The target was Cmr5, a CRISPR type III-B/RAMP module-associated protein from Tistrella: MTTTPSLDMLRAKHAYEAVKTVTGAQLVDYKRAARQMPARVLTNGIGQALAMLMRDGADQAKPDEASKLLCCHLTRWLTDGATPHPFRLAAGEALIEQLIAGNQELFVWMQRETLAYLGWLKTFAEAGISAGEGGADEGK

The starting binder was a 116-residue nanobody: QLQLVESGGGLVQAGGSMRLSCAASGSISDYLVGWHRQAPGKQRELVAAIYLELTLYDDSVKGRFTISRDNTKNTVYLQMNSLKVEDTAVYYCARNASPFSSTFYWGQGTQVTVSS

The site was mostly helical, spanning target residues from D8 to K20 and from A116 to A127, along with the loop beginning at G128. The nanobody's CDR2 lay mainly along the first stretch and its CDR3 along the second, while L32 of CDR1 rested on the target's W120 and F124. Framework residues also took part, including D59, which formed a salt bridge with target K20.

Residues are numbered sequentially along each chain, not by an antibody scheme. All structures, and all effects on binding, were computed rather than measured.

## Round 1: positions 101 and 102

Two CDR3 substitutions were combined, S to P at position 101 and S to H at position 102. The backbone of S101 had hydrogen-bonded to target T123, and S102 had lain against target K122 and E126.

The variant was predicted to bind less avidly than the current lead, the starting design. It could not be placed reliably on the target. Proline may have restricted the loop, or histidine may have crowded the helix.

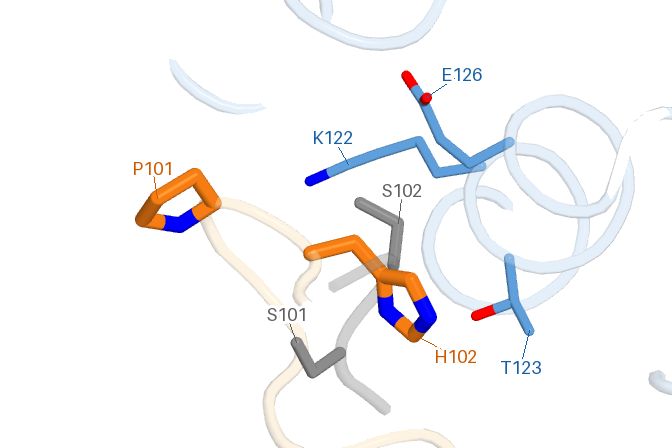
S to P at position 101 and S to H at position 102 are overlaid on the earlier pose, with old side chains gray, new ones orange, and target K122, T123 and E126 blue. Only one of the repeated predictions is pictured each time, with dashes for its possible hydrogen bonds; the discussion ignores those that don't recur across predictions.

## Round 2: positions 57 and 102

Y to K at position 57 was paired with S to Y at position 102. In CDR2, Y57 had made a backbone hydrogen bond to target Y16, while S102 had touched target K122 and E126.

Predicted binding strength shrank, and the current lead was kept. No dependable binding geometry emerged. Position 102 may suit a small residue, although the lysine could equally have been responsible.

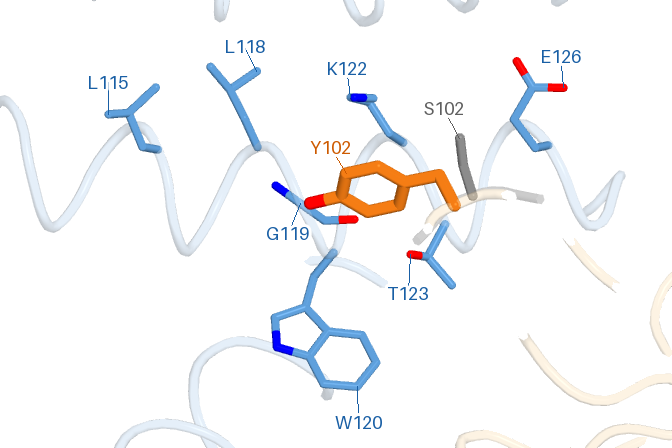
S to Y at position 102 is overlaid on the earlier pose, near target residues including K122, T123 and E126.

## Round 3: positions 53 and 102

The substitutions were E to D at position 53 and S to N at position 102. E53, in CDR2, had only grazed target M9, and S102 had sat beside target K122 and E126.

The variant performed worse than the current lead in the prediction, and its placement was uncertain. A third unfavorable result with a larger residue at 102 was consistent with limited room there, but none of these variants changed that position alone.

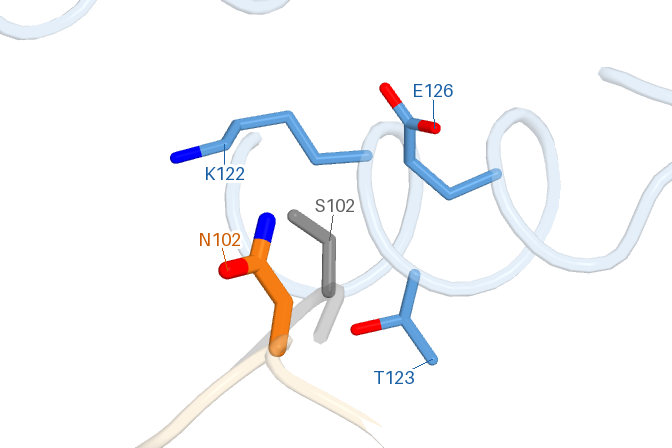
S to N at position 102 is overlaid on the earlier pose, beside target K122, T123 and E126.

## Round 4: positions 57 and 104

This round combined Y to I at position 57 with F to M at position 104. Y57 had bonded through its backbone to target Y16, and the ring of F104, in CDR3, had covered target T123, E126 and A127.

Computed binding went down relative to the current lead, and the new contacts could not be assigned with confidence. Flexible methionine may have covered the helix less well than a flat ring, or branched isoleucine may have disturbed the backbone at 57.

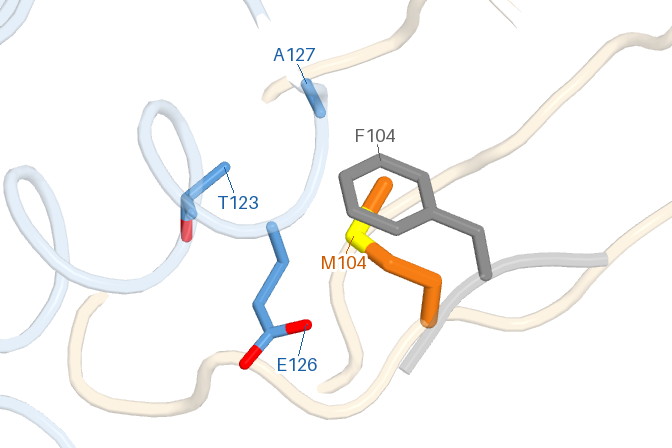
F to M at position 104 is shown with target T123, E126 and A127.

## Round 5: position 32

A single substitution, L to F at position 32, enlarged the CDR1 side chain that had nestled against target W120 and F124.

The predicted result was a decrease in binding from the current lead, with no reliable model of the complex. Since both residues are hydrophobic, the likely problem was shape, with a rigid ring fitting less well than leucine beside the target's aromatic pair.

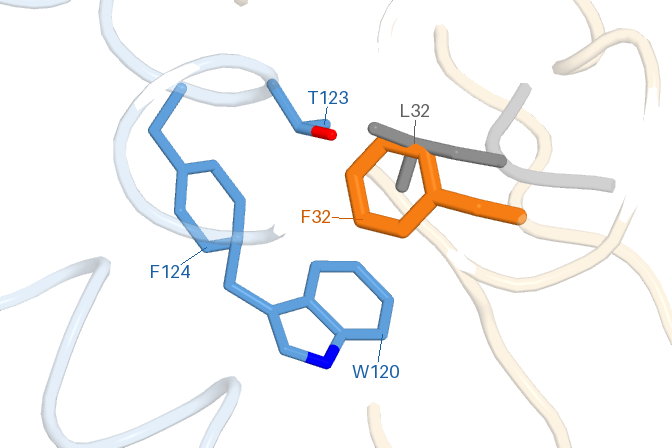
L to F at position 32 is shown with target W120, T123 and F124.

## Round 6: positions 29 and 52

S to G at position 29, in CDR1, accompanied L to E at position 52, in CDR2. Neither original residue had touched the target consistently.

The modelled interaction suffered, so the starting design remained the current lead. The variant's position was unresolved, and contacts did not explain the loss. Added flexibility at 29 or an unfavorable charge at 52 were both possible causes.

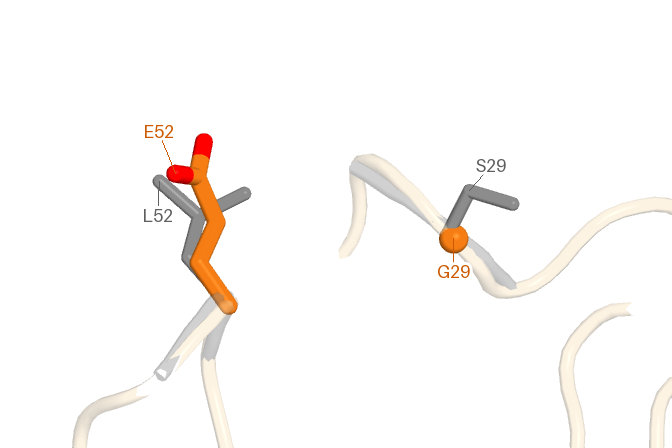
S to G at position 29 and L to E at position 52 are overlaid on the earlier pose, with no target residue close enough to draw.

## Round 7: position 96

The only substitution was N to T at position 96, near the start of CDR3, where asparagine had made glancing contact with target T123.

This binder was expected to bind more avidly than the current lead and took its place. Threonine was just as marginal a partner for T123, so direct contact did not account for the gain. Its branched side chain may have helped to order the loop.

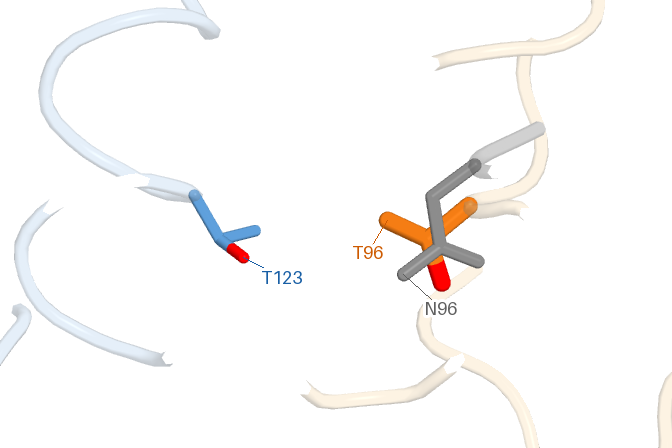
N to T at position 96 is shown with target T123.

## Round 8: positions 52 and 104

L to Y at position 52 was combined with F to W at position 104. In the current lead, L52 had leaned on target M9, and F104 on target E126 and A127.

Predicted binding strength grew greatly, and both substitutions were carried forward. Y52 reached target P5 as well as M9. W104 lay against target T123 and A127 and hydrogen-bonded to the T123 backbone. Elsewhere, binder L56 gained contact with target K13, while binder F100 and S102 parted from target W120 and E126, respectively.

Both new side chains offered more surface, and tryptophan added a ring NH donor that phenylalanine lacks. Either substitution could have supplied most of the gain.

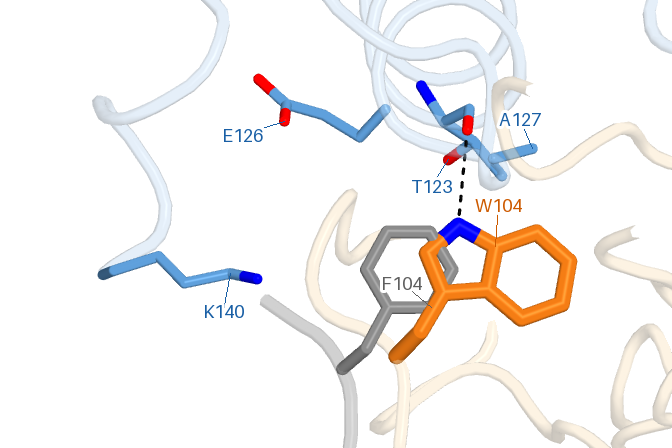
F to W at position 104 is shown with target T123, E126, A127 and K140.

## Round 9: positions 98 and 99

CDR3 received S to G at position 98 and P to R at position 99. Neither old residue had maintained contact with the target.

The variant performed better in the prediction and became the current lead. R99 lay against target D8 and W120, formed a salt bridge with D8 and hydrogen-bonded to the backbone of target A116, though it also approached the like-charged target R11. The binder shifted, and its L46 and D58 lost contacts with target Y16.

Arginine's reach and charge plausibly outweighed these costs, but glycine may also have helped the loop adjust.

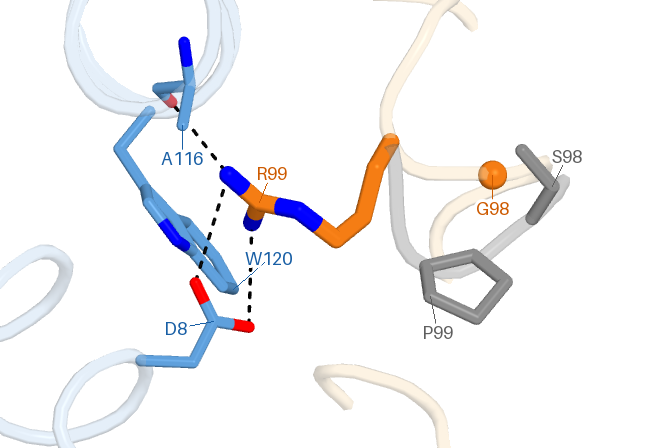
S to G at position 98 and P to R at position 99 are shown near target D8, A116 and W120, with the previous binder overlaid on the new pose.

## Round 10: positions 54 and 57

Two CDR2 residues changed, L to I at position 54 and Y to I at position 57. L54 had spanned target M9, A12 and K13, and Y57 had held its backbone hydrogen bond to target Y16.

Computed binding went down sharply, and the current lead was retained. I54 kept only M9, and I57 merely brushed Y16. In the framework, H36 lost its hold on target A127, and E45 its hydrogen bond to target S130. Isoleucine branches closer to the backbone than either original residue, which may have unseated CDR2 and, with it, the framework.

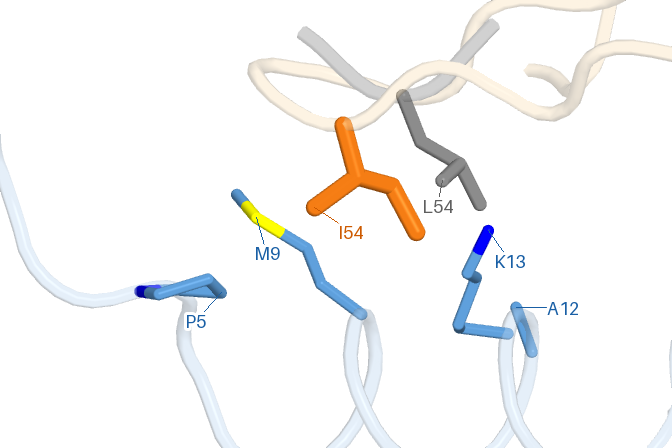
L to I at position 54 is shown with target P5, M9, A12 and K13.

## Round 11: positions 56 and 101

L to F at position 56 came with S to A at position 101. L56, in CDR2, had rested against target Y16 and F124, while S101 by now only skimmed target T123.

The prediction showed a decrease in binding from the current lead. F56 kept both partners and added target A12, and A101 remained peripheral. However, binder L54 lost A12, and binder E45 and L46 lost hydrogen bonds to target S130 and G128, respectively. The larger ring may have displaced its neighbor, though an effect of alanine was not excluded.

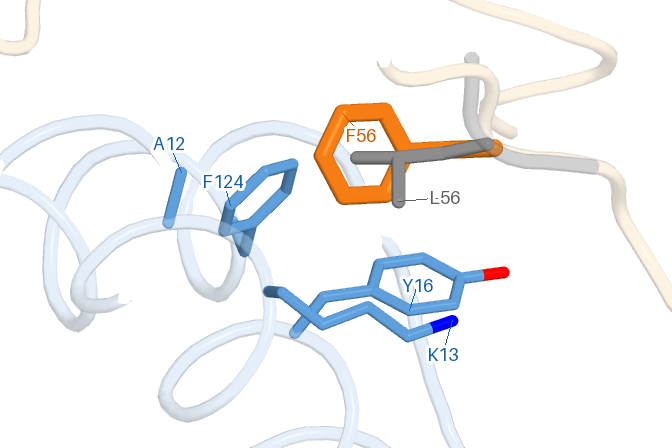
L to F at position 56 is shown with target A12, K13, Y16 and F124.

## Round 12: position 56

The same leucine, which had contacted target Y16 and F124, was changed alone, L to M at position 56.

The modelled interaction suffered relative to the current lead. M56 touched the same residues, but binder R99 lost its contact with target W120 and its hydrogen bond to target A116. Together with the previous round, this suggested that leucine's compact shape helped to seat the wider interface.

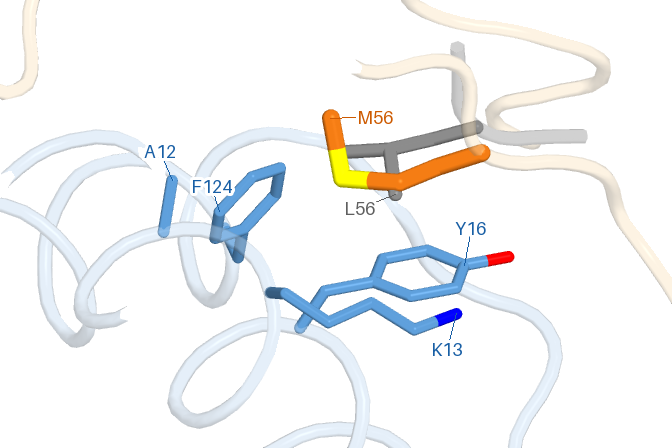
L to M at position 56 is shown with target A12, K13, Y16 and F124.

## Round 13: positions 96 and 99

T to N at position 96 and R to P at position 99 restored two starting residues. T96 had lightly touched target T123, whereas R99 had engaged target D8, A116 and W120.

The variant was expected to bind less avidly than the current lead. N96 stayed at the edge of T123, P99 made no lasting contact, and binder E45 lost its bond to target S130. The missing arginine interactions were a plausible cause, but round 7 suggested that losing threonine also mattered.

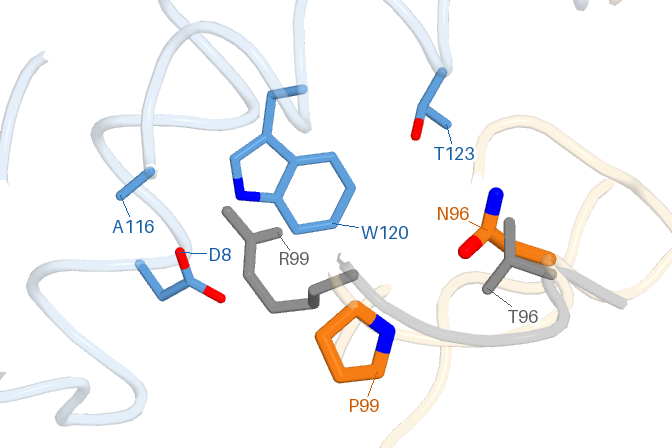
T to N at position 96 and R to P at position 99 are shown with target D8, A116, W120 and T123.

## Round 14: position 53

E to V at position 53 replaced an acidic CDR2 residue that had lain against target M9.

Predicted binding strength shrank far below that of the current lead. V53 still touched M9, while binder R99 lost its interactions with target A116 and W120. Local contacts did not explain so large a drop. Glutamate's length and charge may have supported the arrangement of the loops, which would also fit the result with the shorter aspartate in round 3.

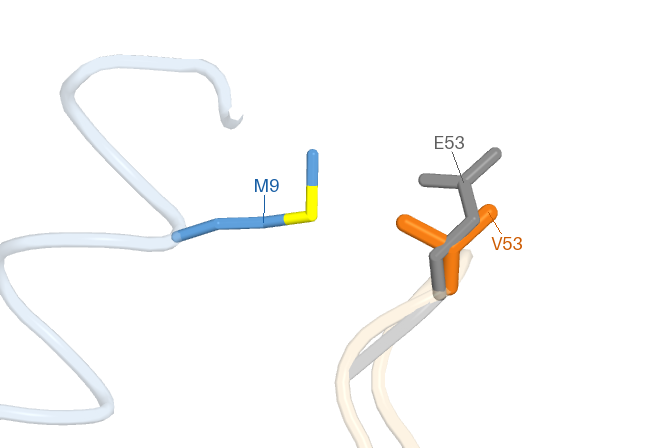
E to V at position 53 is shown with target M9.

## Round 15: positions 54 and 57

L to G at position 54 was paired with Y to L at position 57. L54 had covered target M9, A12 and K13, and the Y57 backbone had bonded to target Y16.

In the prediction, the variant performed far worse than the current lead and found no well-defined placement. Glycine probably left a hydrophobic patch uncovered and loosened CDR2. The contribution of position 57 was unclear, since it had never been changed alone.

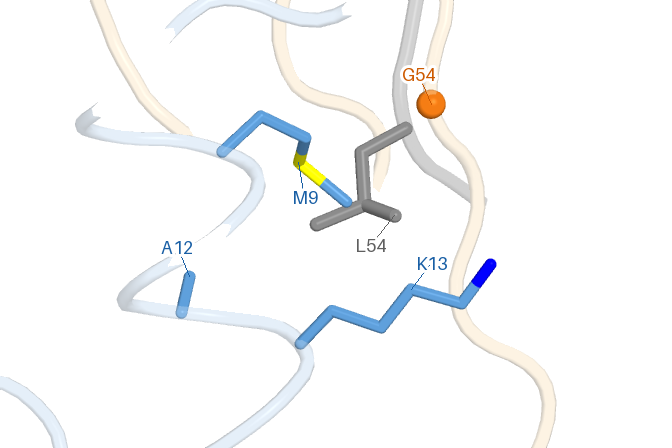
L to G at position 54 is shown with target M9, A12 and K13.

## Round 16: positions 99 and 100

R to P at position 99 was combined with F to S at position 100. R99 had interacted with target D8, A116 and W120, while its CDR3 neighbor F100 had lacked a stable target partner.

Computed binding stayed about level, and the current lead was kept. P99 only grazed D8 and W120, but S100 settled against target G119 and W120 and made a backbone hydrogen bond to target T123. These contacts may have compensated for the missing arginine.

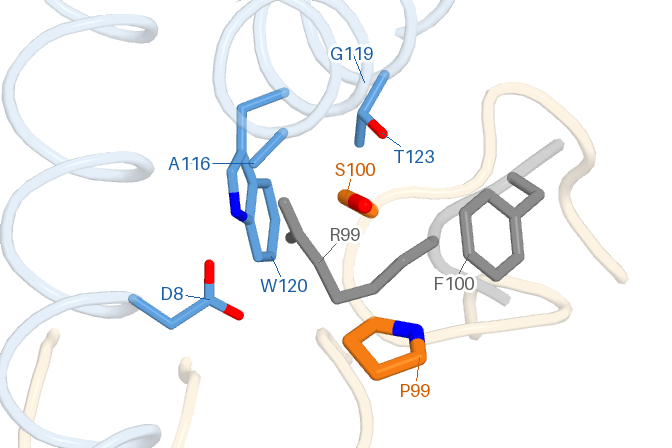
R to P at position 99 and F to S at position 100 are shown near target D8, A116, G119, W120 and T123, with the previous binder overlaid on the new pose.

## Overall result

The best design was the lead from round 9, which was predicted to bind far better than the start. It carried L to Y at position 52, N to T at 96, S to G at 98, P to R at 99 and F to W at 104.

Its sequence was: QLQLVESGGGLVQAGGSMRLSCAASGSISDYLVGWHRQAPGKQRELVAAIYYELTLYDDSVKGRFTISRDNTKNTVYLQMNSLKVEDTAVYYCARTAGRFSSTWYWGQGTQVTVSS

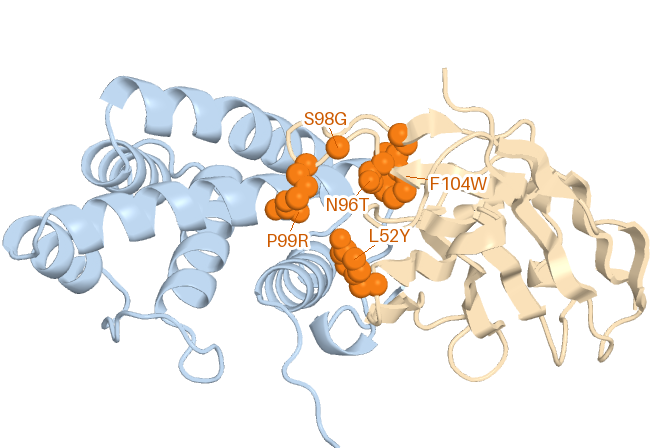
The final complex is shown with the target pale blue, the binder pale orange, and side chains that differ from the start as orange spheres.

The predictions favored a closely fitted hydrophobic center, with binder L32 against target W120 and F124, L54 against target M9, A12 and K13, and L56 against target Y16 and F124. They also favored glutamate at binder position 53 and threonine at 96, for reasons the contacts did not reveal.

The largest predicted gain came jointly from broad aromatic residues, Y52 beside target M9 and W104 over target T123 and A127. Arginine at 99, together with glycine at 98, suited the surface around target D8 and W120, although P99 with S100 served about equally well. Binder H36, E45, L46, Y51 and D59 supplied further polar contacts but were never varied.

The predictions disfavored changing the size or shape of the three central leucines, even to other hydrophobic residues, and strongly disfavored valine at 53. Replacing binder Y57 or enlarging S102 also appeared best avoided, although that evidence came only from paired substitutions.